Client: The target is prefoldin subunit 6 from Blastomyces: MASQNKSLSDDINDELKAKLEEQQQLQQKALELEEFIESLEAQIPELKLLSSSARKSRGLRDIGETMTPEQEIRKYQAELQAINEKIVALQHATVLLSQGN
The starting antibody Fv, numbered sequentially along each chain, is: VH: QVQLEQSGAEVKKPGSSVKVSCKASGPSFFGLYISWVRQAPGQGLEWMGRISLSRGTANYAQKFQGRVTFTADKSTATSYMELRSLKSEDTAVYYCARINYSDNIGTHDVWGLGTTVTVSS VL: DIVMTQSPLSLPVIPGEPASISCRSSQSLLESDGKNYLDWYLQKPGQSPQLLIYLASNRASGVPDRFSGSGSGTDFTLTISRVEAEDVGVYYCLQSLDLLEYTFGGGTKLEIK

Computed backbone of the complex, before any changes:
């Protein structure tokens, strides 16, 4: 009968570990997204100097694309900020769990 | 809720350099971009450029290219703006501001209090 | 660079009366997503700038509804329906269409007669 379950302390530690792992995954996703955003930003000066037809002939924003580079960058920067908000929420939850007795 | 704390006022001589700091208070700096904006006495706002705190990469307004350097210390969530070869016309208040990208926009919704830099002989 | 031109440079008003501030850009700020990348800021005396309006017509959080933004393309207007004493300061437009070269307008000083 006393062989029953993890203590409440073990449950809290398991939840802390899960939240820290999720935070690490989100941080890695954020770093990759930042690098991708920067690669798109590097293309903007060239795209601004070209006419629409010159961009198409060079395969920049060619047939099949649904967004301009600027629209893509804004979309991904918004996604990056959403990831940051999730990271902040996890950090707050981790602090509360580690302080709770 | 990000807050931005800037370093104190500086008095500099022509030809020297100044380095102003901007520390973000908050639990995370991923996706945190900082603009640097200056305002000479009685004049309007000038955008100097921006920096990513997490990657340390910067883009400079063309007017300041070659004279200014932005850096970031990721461990302290601090951006630095260094302006070199100071002239009297660089006398200004230097602000940092967070760029908020929510809803696919880029607005300056949080500002530091500004750092006064006076360049005089 | 996208040049932003504001008018008037100075705008004296009587409290309770409306005020209008103009901002004109050297090229269209209307993106293919249907949004105008034009923001308005207020700098009250002795303070840092604060966001008032984003994307031409959206009020930032906490901004009174007497402030409104309008316009599209190259011509934009900030309107204060009934000016209050706390509205004094310098108003700036900012274009955010060029992600690598944000530019402010020259400012419009609102002052009480």
């Amino acid at each position: 009968m006393a062989s029953q379950n993890k203590s409440l302390s073990d449950d809290i530690n398991d939840e802390l570990k899960a939240k820290l792992e999720e935070q690490q995954q989100l941080q890695q996703k954020a770093l990759e997204l930042e690098e991708f955003i920067e690669s798109l930003e590097a293309q903007i000066p060239e795209l601004k100097l070209l006419s629409s037809s010159a961009r198409k002939s060079r395969g920049l924003r060619d047939i099949g694309e649904t967004m301009t580079p600027e629209q893509e960058i804004r979309k991904y920067q918004a996604e990056l900020q959403a990831i940051n908000e999730k990271i902040v929420a996890l950090q707050h939850a981790t602090v509360l769990l580690s302080q709770g007795n | 809720q990000v807050q931005l704390e800037q370093s104190g006022a500086e008095v500099k001589k022509p030809g020297s350099s100044v380095k102003v700091s901007c520390k973000a208070s908050g639990p995370s700096f991923f996706g945190l971009y900082i603009s640097w904006v200056r305002q000479a006495p009685g004049q309007g706002l000038e955008w100097m450029g921006r920096i990513s705190l997490s990657r340390g990469t910067a883009n400079y307004a063309q007017k300041f290219q070659g004279r200014v350097t932005f850096t970031a210390d990721k461990s302290t969530a601090t951006s630095y703006m260094e302006l070199r070869s100071l002239k009297s016309e660089d006398t200004a208040v230097y602000y940092c501001a967070r760029i908020n990208y929510s809803d696919n926009i880029g607005t300056h919704d949080v500002w530091g209090l500004g750092t006064t830099v006076t360049v005089s002989s | 660079d996208i040049v932003m031109t504001q008018s008037p440079l100075s705008l004296p008003v009587i409290p309770g009366e409306p005020a209008s501030i103009s901002c004109r850009s050297s090229q269209s700020l209307l993106e293919s997503d249907g949004k105008n990348y034009l923001d308005w800021y207020l700098q009250k005396p002795g303070q840092s700038p604060q966001l008032l309006i984003y994307l031409a017509s959206n009020r930032a959080s906490g901004v009174p509804d007497r402030f409104s933004g309008s316009g599209s393309g190259t011509d934009f207007t900030l309107t204060i329906s009934r000016v209050e004493a706390e509205d004094v300061g310098v108003y700036y437009c900012l274009q955010s269409l060029d992600l690598l070269e944000y530019t402010f307008g020259g400012g419009t000083k609102l002052e009480i007669k």
All structures and binding effects here are computed, not measured.

Heavy S54 hydrogen-bonds to target E34, and light Y37 rests against target R74. Do heavy S54→Y and light Y37→F disrupt association?

Consultant: No, predicted association is essentially unaffected. Y54 trades the hydrogen bond for contact with target L31, while F37 still meets R74, suggesting that the hydroxyl there is dispensable. Neither substitution is kept.

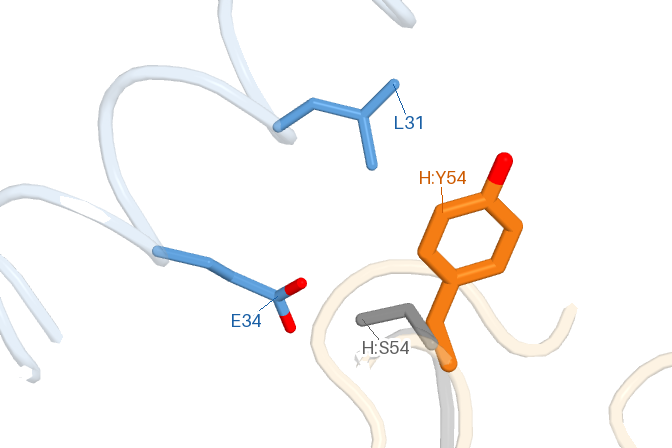
Heavy S54→Y near target L31 and E34, with the old side chain gray, the new one orange and target residues blue. Throughout, dashed lines are the polar contacts of just the one model drawn; the discussion ignores those that don't recur across predictions.

Client: Light Y37 and the backbone of light S96 both contact target R74. Is the mutant with light Y37→W and S96→W a stronger binder than the running best?

Consultant: No, it is predicted to be equivalent. Both contacts persist, plausibly because another ring can lie against arginine and a backbone bond needs no particular side chain.

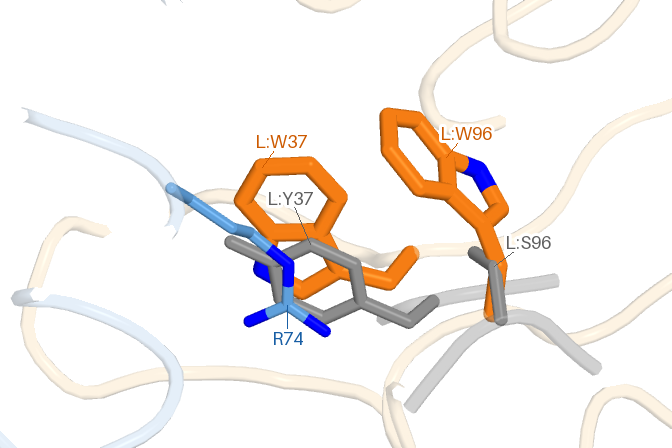
Light Y37→W and S96→W beside target R74.

Client: Heavy S52 grazes target E34, and light S32 hydrogen-bonds to target Q71. Is binding lower or higher after heavy S52→T and light S32→I?

Consultant: Neither; predicted binding is essentially the same. T52 only brushes target E38. I32 exchanges the hydrogen bond for nonpolar contact with target M67, perhaps an even trade. The starting design remains the running best.

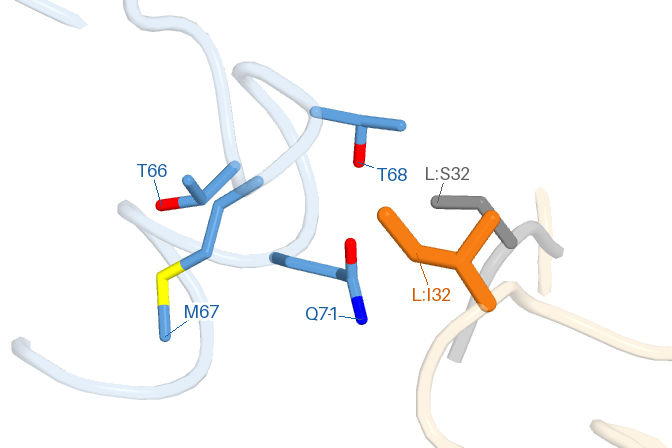
Light S32→I near target T66, M67, T68 and Q71.

Client: Heavy G31 bonds through its backbone to target E34, and light L99 lies against target E70, I73 and R74. Is the binder worse after heavy G31→Q and light L99→E?

Consultant: Yes, it is predicted to bind far worse, with no reliable placement on the target. Glutamine may crowd the space glycine leaves, or the new glutamate may be repelled by E70.

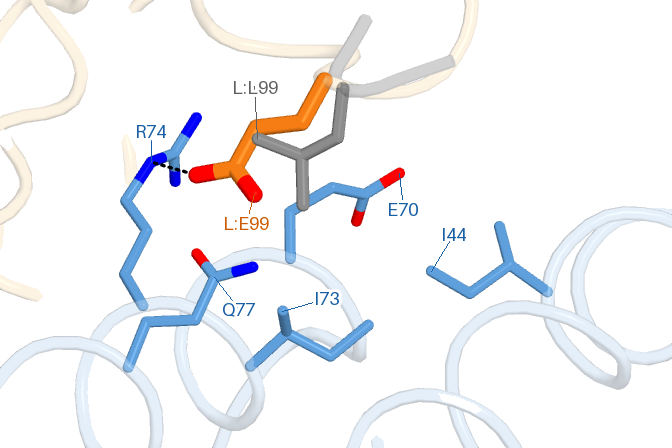
Light L99→E with target I44, E70, I73, R74 and Q77.

Client: Heavy F30 nestles among target Q27, A30, L31 and I87, and light Y37 meets target R74. Would heavy F30→I with light Y37→P hurt how the binder sticks?

Consultant: No, the pair should help, according to the predictions, and this becomes the running best. I30 shifts to target L80 and N84, while P37 makes no lasting contact. Proline might favorably restrain its loop, but the contacts don't explain the gain.

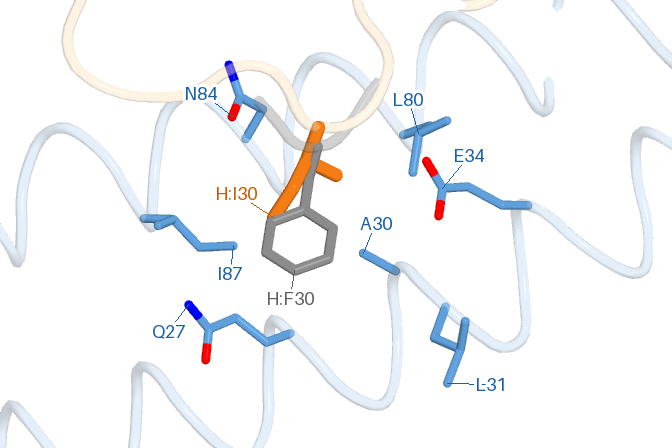
Heavy F30→I among target Q27, A30, L31, E34, L80, N84 and I87.

Client: Heavy I30 now touches target L80 and N84, and light P37 has no steady partner. Do heavy I30→F and light P37→N disrupt association?

Consultant: Yes, predicted association is weakened. F30 regains its former patch and adds a backbone bond to N84, while N37 hardly reaches target R74. Losing proline may be the cost, though the substitutions aren't separated.

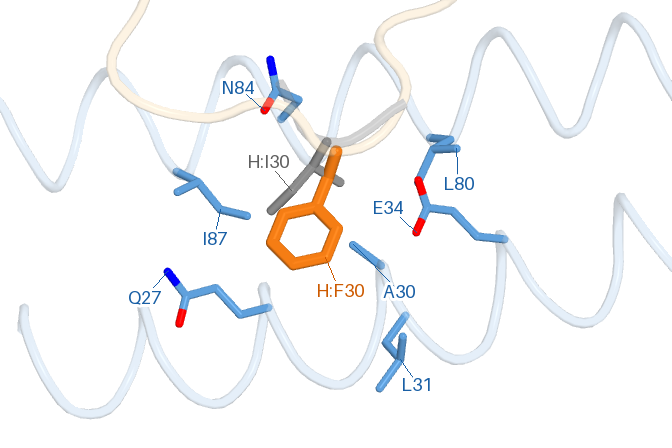
Heavy I30→F near target Q27, A30, L31, E34, L80, N84 and I87.

Client: Heavy I30 still meets target L80 and N84, and heavy I105 skims target R74. Is the mutant with heavy I30→F and I105→G stronger than the running best?

Consultant: Yes, it is predicted to be stronger and becomes the running best, retaining light P37. F30 spans target Q27, A30, L31, E34, N84 and I87, with a backbone bond to N84. G105 remains marginal to R74 but may relax its loop. The previous mutant also restored F30, so the accompanying substitution evidently matters.

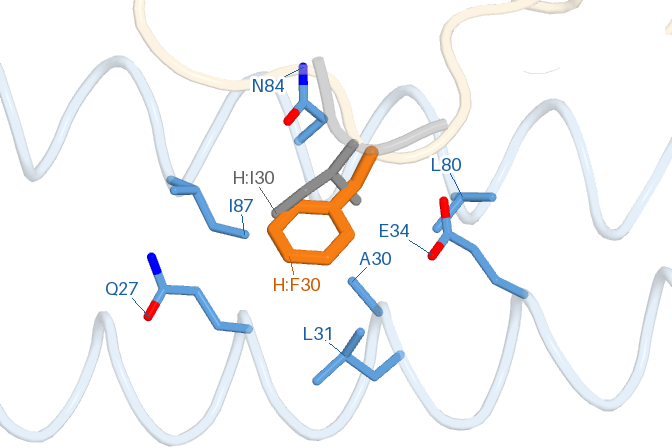
Heavy I30→F beside target Q27, A30, L31, E34, L80, N84 and I87.

Client: Heavy F30 covers that patch, while light E31 touches target Q71 and forms a salt bridge with target R74. Is binding lower or higher after heavy F30→N and light E31→D?

Consultant: Much lower in the prediction, with no trustworthy bound arrangement. Small, polar asparagine probably cannot cover L31 and I87, and the shorter aspartate may struggle to reach R74.

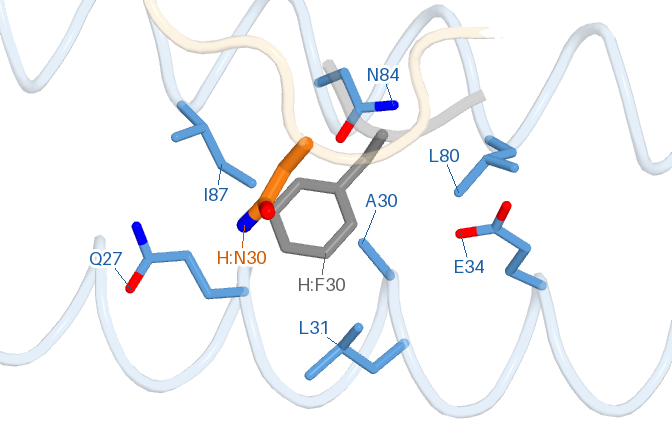
Heavy F30→N among target Q27, A30, L31, E34, L80, N84 and I87.

Client: Heavy R55 lies along target E34 and forms a salt bridge with target E38; heavy I99 just brushes target Q81. Is the binder worse after heavy R55→Y and I99→H?

Consultant: Yes, it is predicted to bind far worse, and its position becomes uncertain. A rigid, neutral ring may suit those glutamates poorly, or histidine may disturb the heavy CDR3 loop.

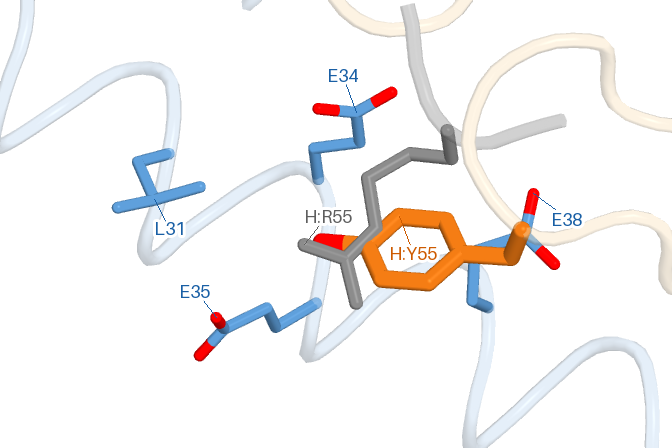
Heavy R55→Y facing target L31, E34, E35 and E38.

Client: Heavy G31 and light S96 make backbone hydrogen bonds to target E34 and R74, respectively. Would heavy G31→W with light S96→N hurt binding?

Consultant: Yes, it's predicted to hurt badly. Both bonds disappear. W31 presses against target A30, E34 and N84, while heavy F30 loses target Q27 and A30 and heavy S28 loses a bond to N84. The bulky ring seems to displace its neighbors, though N96 may contribute.

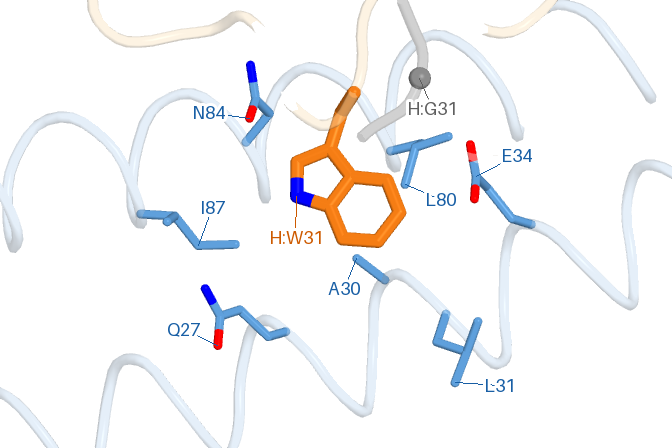
Heavy G31→W with target Q27, A30, L31, E34, L80, N84 and I87.

Client: Heavy Y101 rests on target Q77 and A78, with a backbone bond to target Q81. Light E31 touches target Q71 and pairs with target R74. Do heavy Y101→L and light E31→Q disrupt association?

Consultant: Yes, predicted association is severely disrupted. L101 retains only Q77, and Q31 only Q71. Losing a broad ring against the helix and neutralizing a salt bridge are both plausible causes.

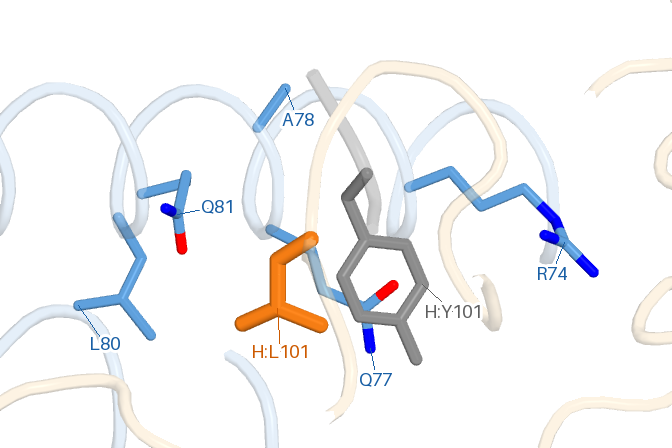
Heavy Y101→L near target R74, Q77, A78, L80 and Q81.

Client: Heavy Y33 sits against target Q77, and heavy S52 has no consistent contact. Is the mutant with heavy Y33→F and S52→L stronger than the running best?

Consultant: Yes, it is predicted to be stronger, and both substitutions carry forward. F33 keeps Q77, and L52 reaches target E34, probably along its nonpolar stem. The backbones of heavy G31 and I99 gain bonds to target Q81, while heavy N100 loses one. The pair may seat the loops more snugly.

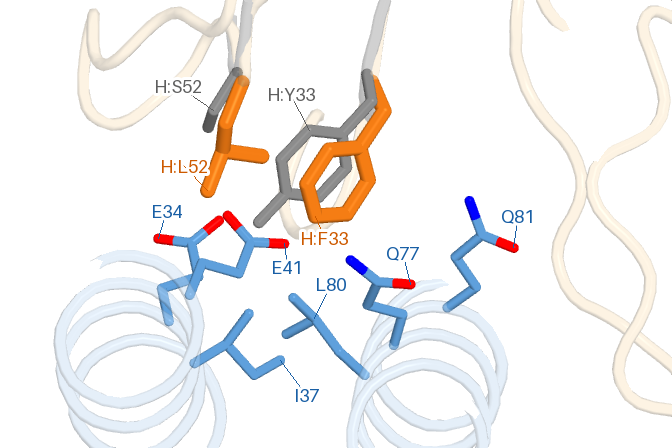
Heavy Y33→F and S52→L with target E34, I37, E41, Q77, L80 and Q81.

Client: Heavy G31 now bonds through its backbone to target E34 and Q81, and heavy S54 also bonds to E34. Is binding lower or higher after heavy G31→D and S54→D?

Consultant: Far lower by prediction, with no dependable docking. Both put negative charge beside E34, so repulsion is likely, perhaps compounded by crowding at heavy 31.

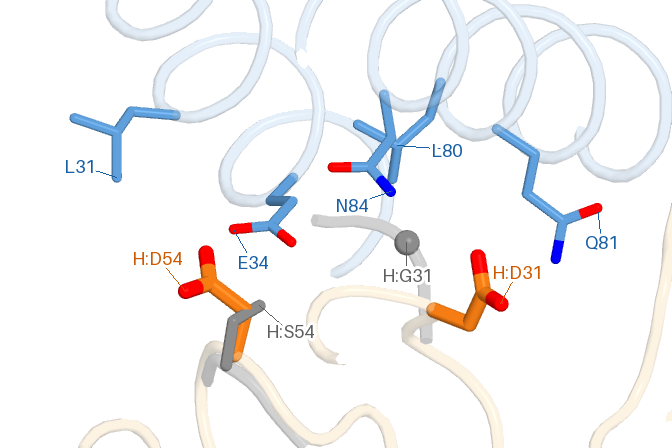
Heavy G31→D and S54→D, overlaid on the earlier design's pose, near target L31, E34, L80, Q81 and N84.

Client: Heavy F29 grazes target E34 and N84. Heavy R55 contacts target E34 and E35 and pairs with target E38. Is the binder worse after heavy F29→L and R55→Q?

Consultant: No, it is predicted to bind about the same, so the running best stands. L29 stays peripheral, while Q55 hydrogen-bonds to E34 and lies against E34 and E38. A flexible hydrogen-bond donor can apparently stand in for the positive charge.

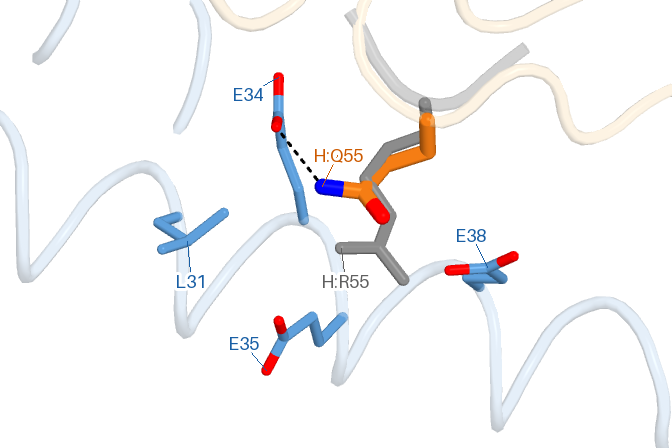
Heavy R55→Q beside target L31, E34, E35 and E38.

Client: Heavy F33 leans on target Q77, and light P37 makes no sustained contact. Would heavy F33→I with light P37→Y hurt binding?

Consultant: Yes, it's predicted to hurt a great deal. I33 still meets Q77, and Y37 regains target R74, as do light S96 and L99. These contacts don't explain the decline; the lost ring or proline may have supported loop shape.

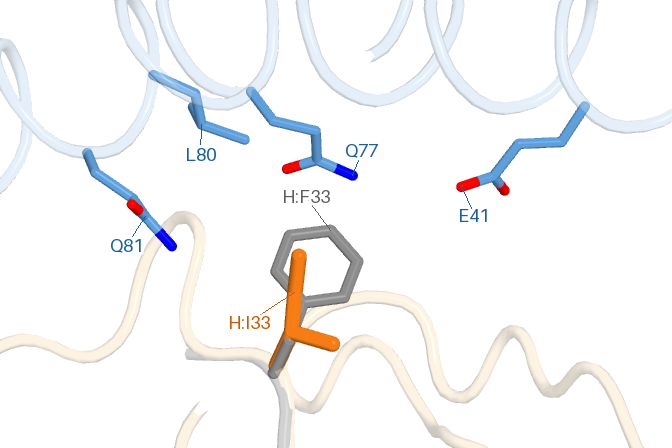
Heavy F33→I near target E41, Q77, L80 and Q81.

Client: Heavy F30 covers target Q27, A30, L31, N84 and I87, while light S96 now scarcely reaches target R74. Do heavy F30→N and light S96→T disrupt association?

Consultant: Yes, predicted association is greatly weakened. N30 keeps a backbone bond to N84 but loses the whole packing patch, while T96 stays marginal. Both mutants with N30 fare badly, which suggests that this position needs a hydrophobic side chain.

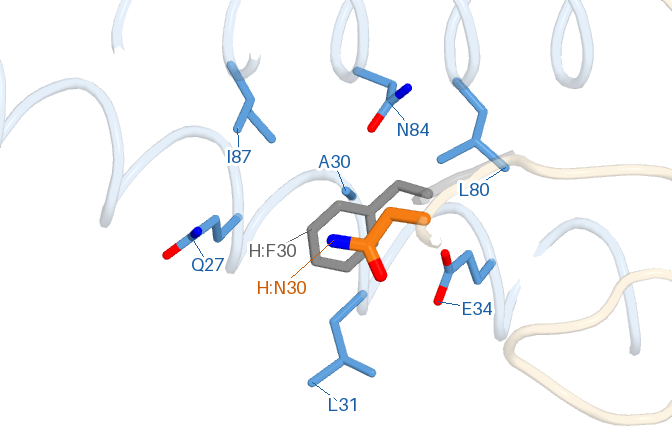
Heavy F30→N with target Q27, A30, L31, E34, L80, N84 and I87.

Client: Heavy P27 touches target V88. Heavy Y101 lies across target R74, Q77, A78 and Q81, with a backbone bond to Q81. Is the mutant with heavy P27→S and Y101→F stronger than the running best?

Consultant: No, it is predicted to be weaker. S27 leaves V88 to hydrogen-bond with target N84, heavy F30 loses its packing against N84 and target I87, and F101 keeps only Q77. Either proline's rigidity or tyrosine's hydroxyl may help position the loops.

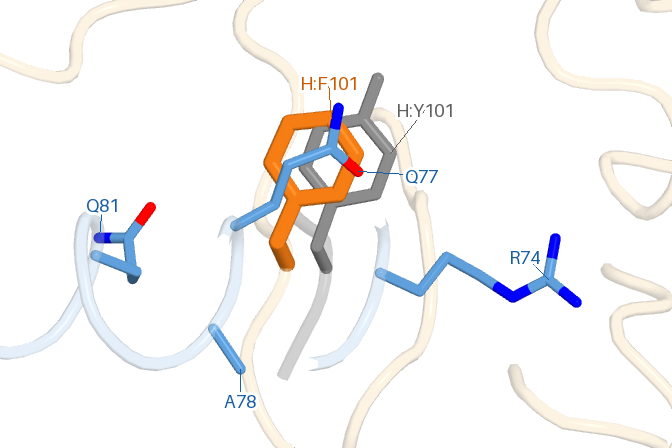
Heavy Y101→F beside target R74, Q77, A78 and Q81.

Client: Heavy Y101 has those same partners, and heavy G105 brushes target R74. Is binding lower or higher after heavy Y101→L and G105→D?

Consultant: Much lower in the prediction, with no convincing placement. Leucine probably covers too little of the helix, and aspartate may restrict a loop shape that glycine allows.

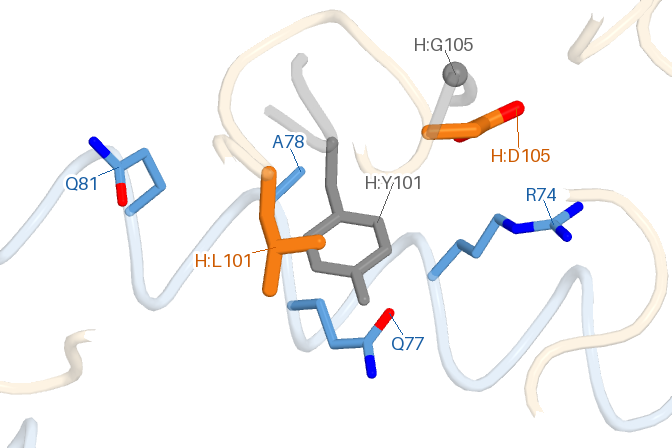
Heavy Y101→L and G105→D near target R74, Q77, A78 and Q81.

Client: Which design is best overall?

Consultant: The one carrying heavy Y33→F, S52→L and I105→G with light Y37→P. It is predicted to bind far better than the starting design, with moderate confidence in the modelled interface. Its sequence is: VH: QVQLEQSGAEVKKPGSSVKVSCKASGPSFFGLFISWVRQAPGQGLEWMGRILLSRGTANYAQKFQGRVTFTADKSTATSYMELRSLKSEDTAVYYCARINYSDNGGTHDVWGLGTTVTVSS VL: DIVMTQSPLSLPVIPGEPASISCRSSQSLLESDGKNPLDWYLQKPGQSPQLLIYLASNRASGVPDRFSGSGSGTDFTLTISRVEAEDVGVYYCLQSLDLLEYTFGGGTKLEIK

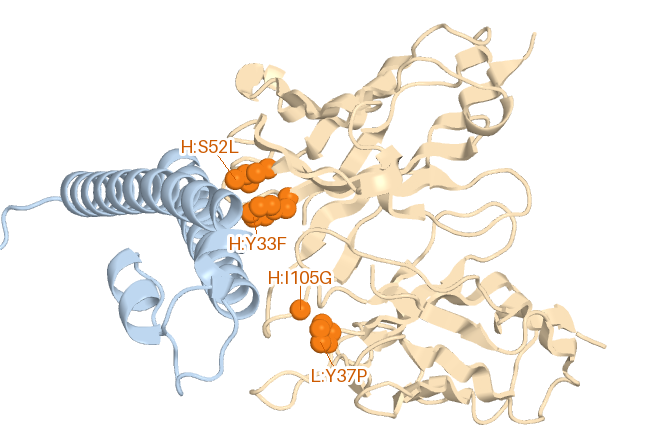
The whole final complex, with the target pale blue, the binder pale orange and side chains that differ from the start as orange spheres.

Client: What does this target want from a binder?

Consultant: The predictions favor a hydrophobic side chain at heavy 30, with phenylalanine covering target L31 and I87, and glycine at heavy 31, bonding through its backbone to target E34 and Q81. They favor tyrosine at heavy 101 across target R74 to Q81, and a ring at heavy 33 against target Q77. The acidic stretch of target E34, E38 and E41 is met by heavy R50, S54, T57 and arginine or glutamine at heavy 55, with L52 packed alongside. Light E31 pairs with target R74, and light L99 and L100 cover target I73 and I44. Light P37 and heavy G105 may help through loop shape.

The predictions argue against bulk at heavy 31, asparagine at heavy 30, replacing heavy Y101, shortening or neutralizing light E31, and placing acids near target E34 or E70. Because the substitutions come in pairs, each of these individual preferences remains an inference.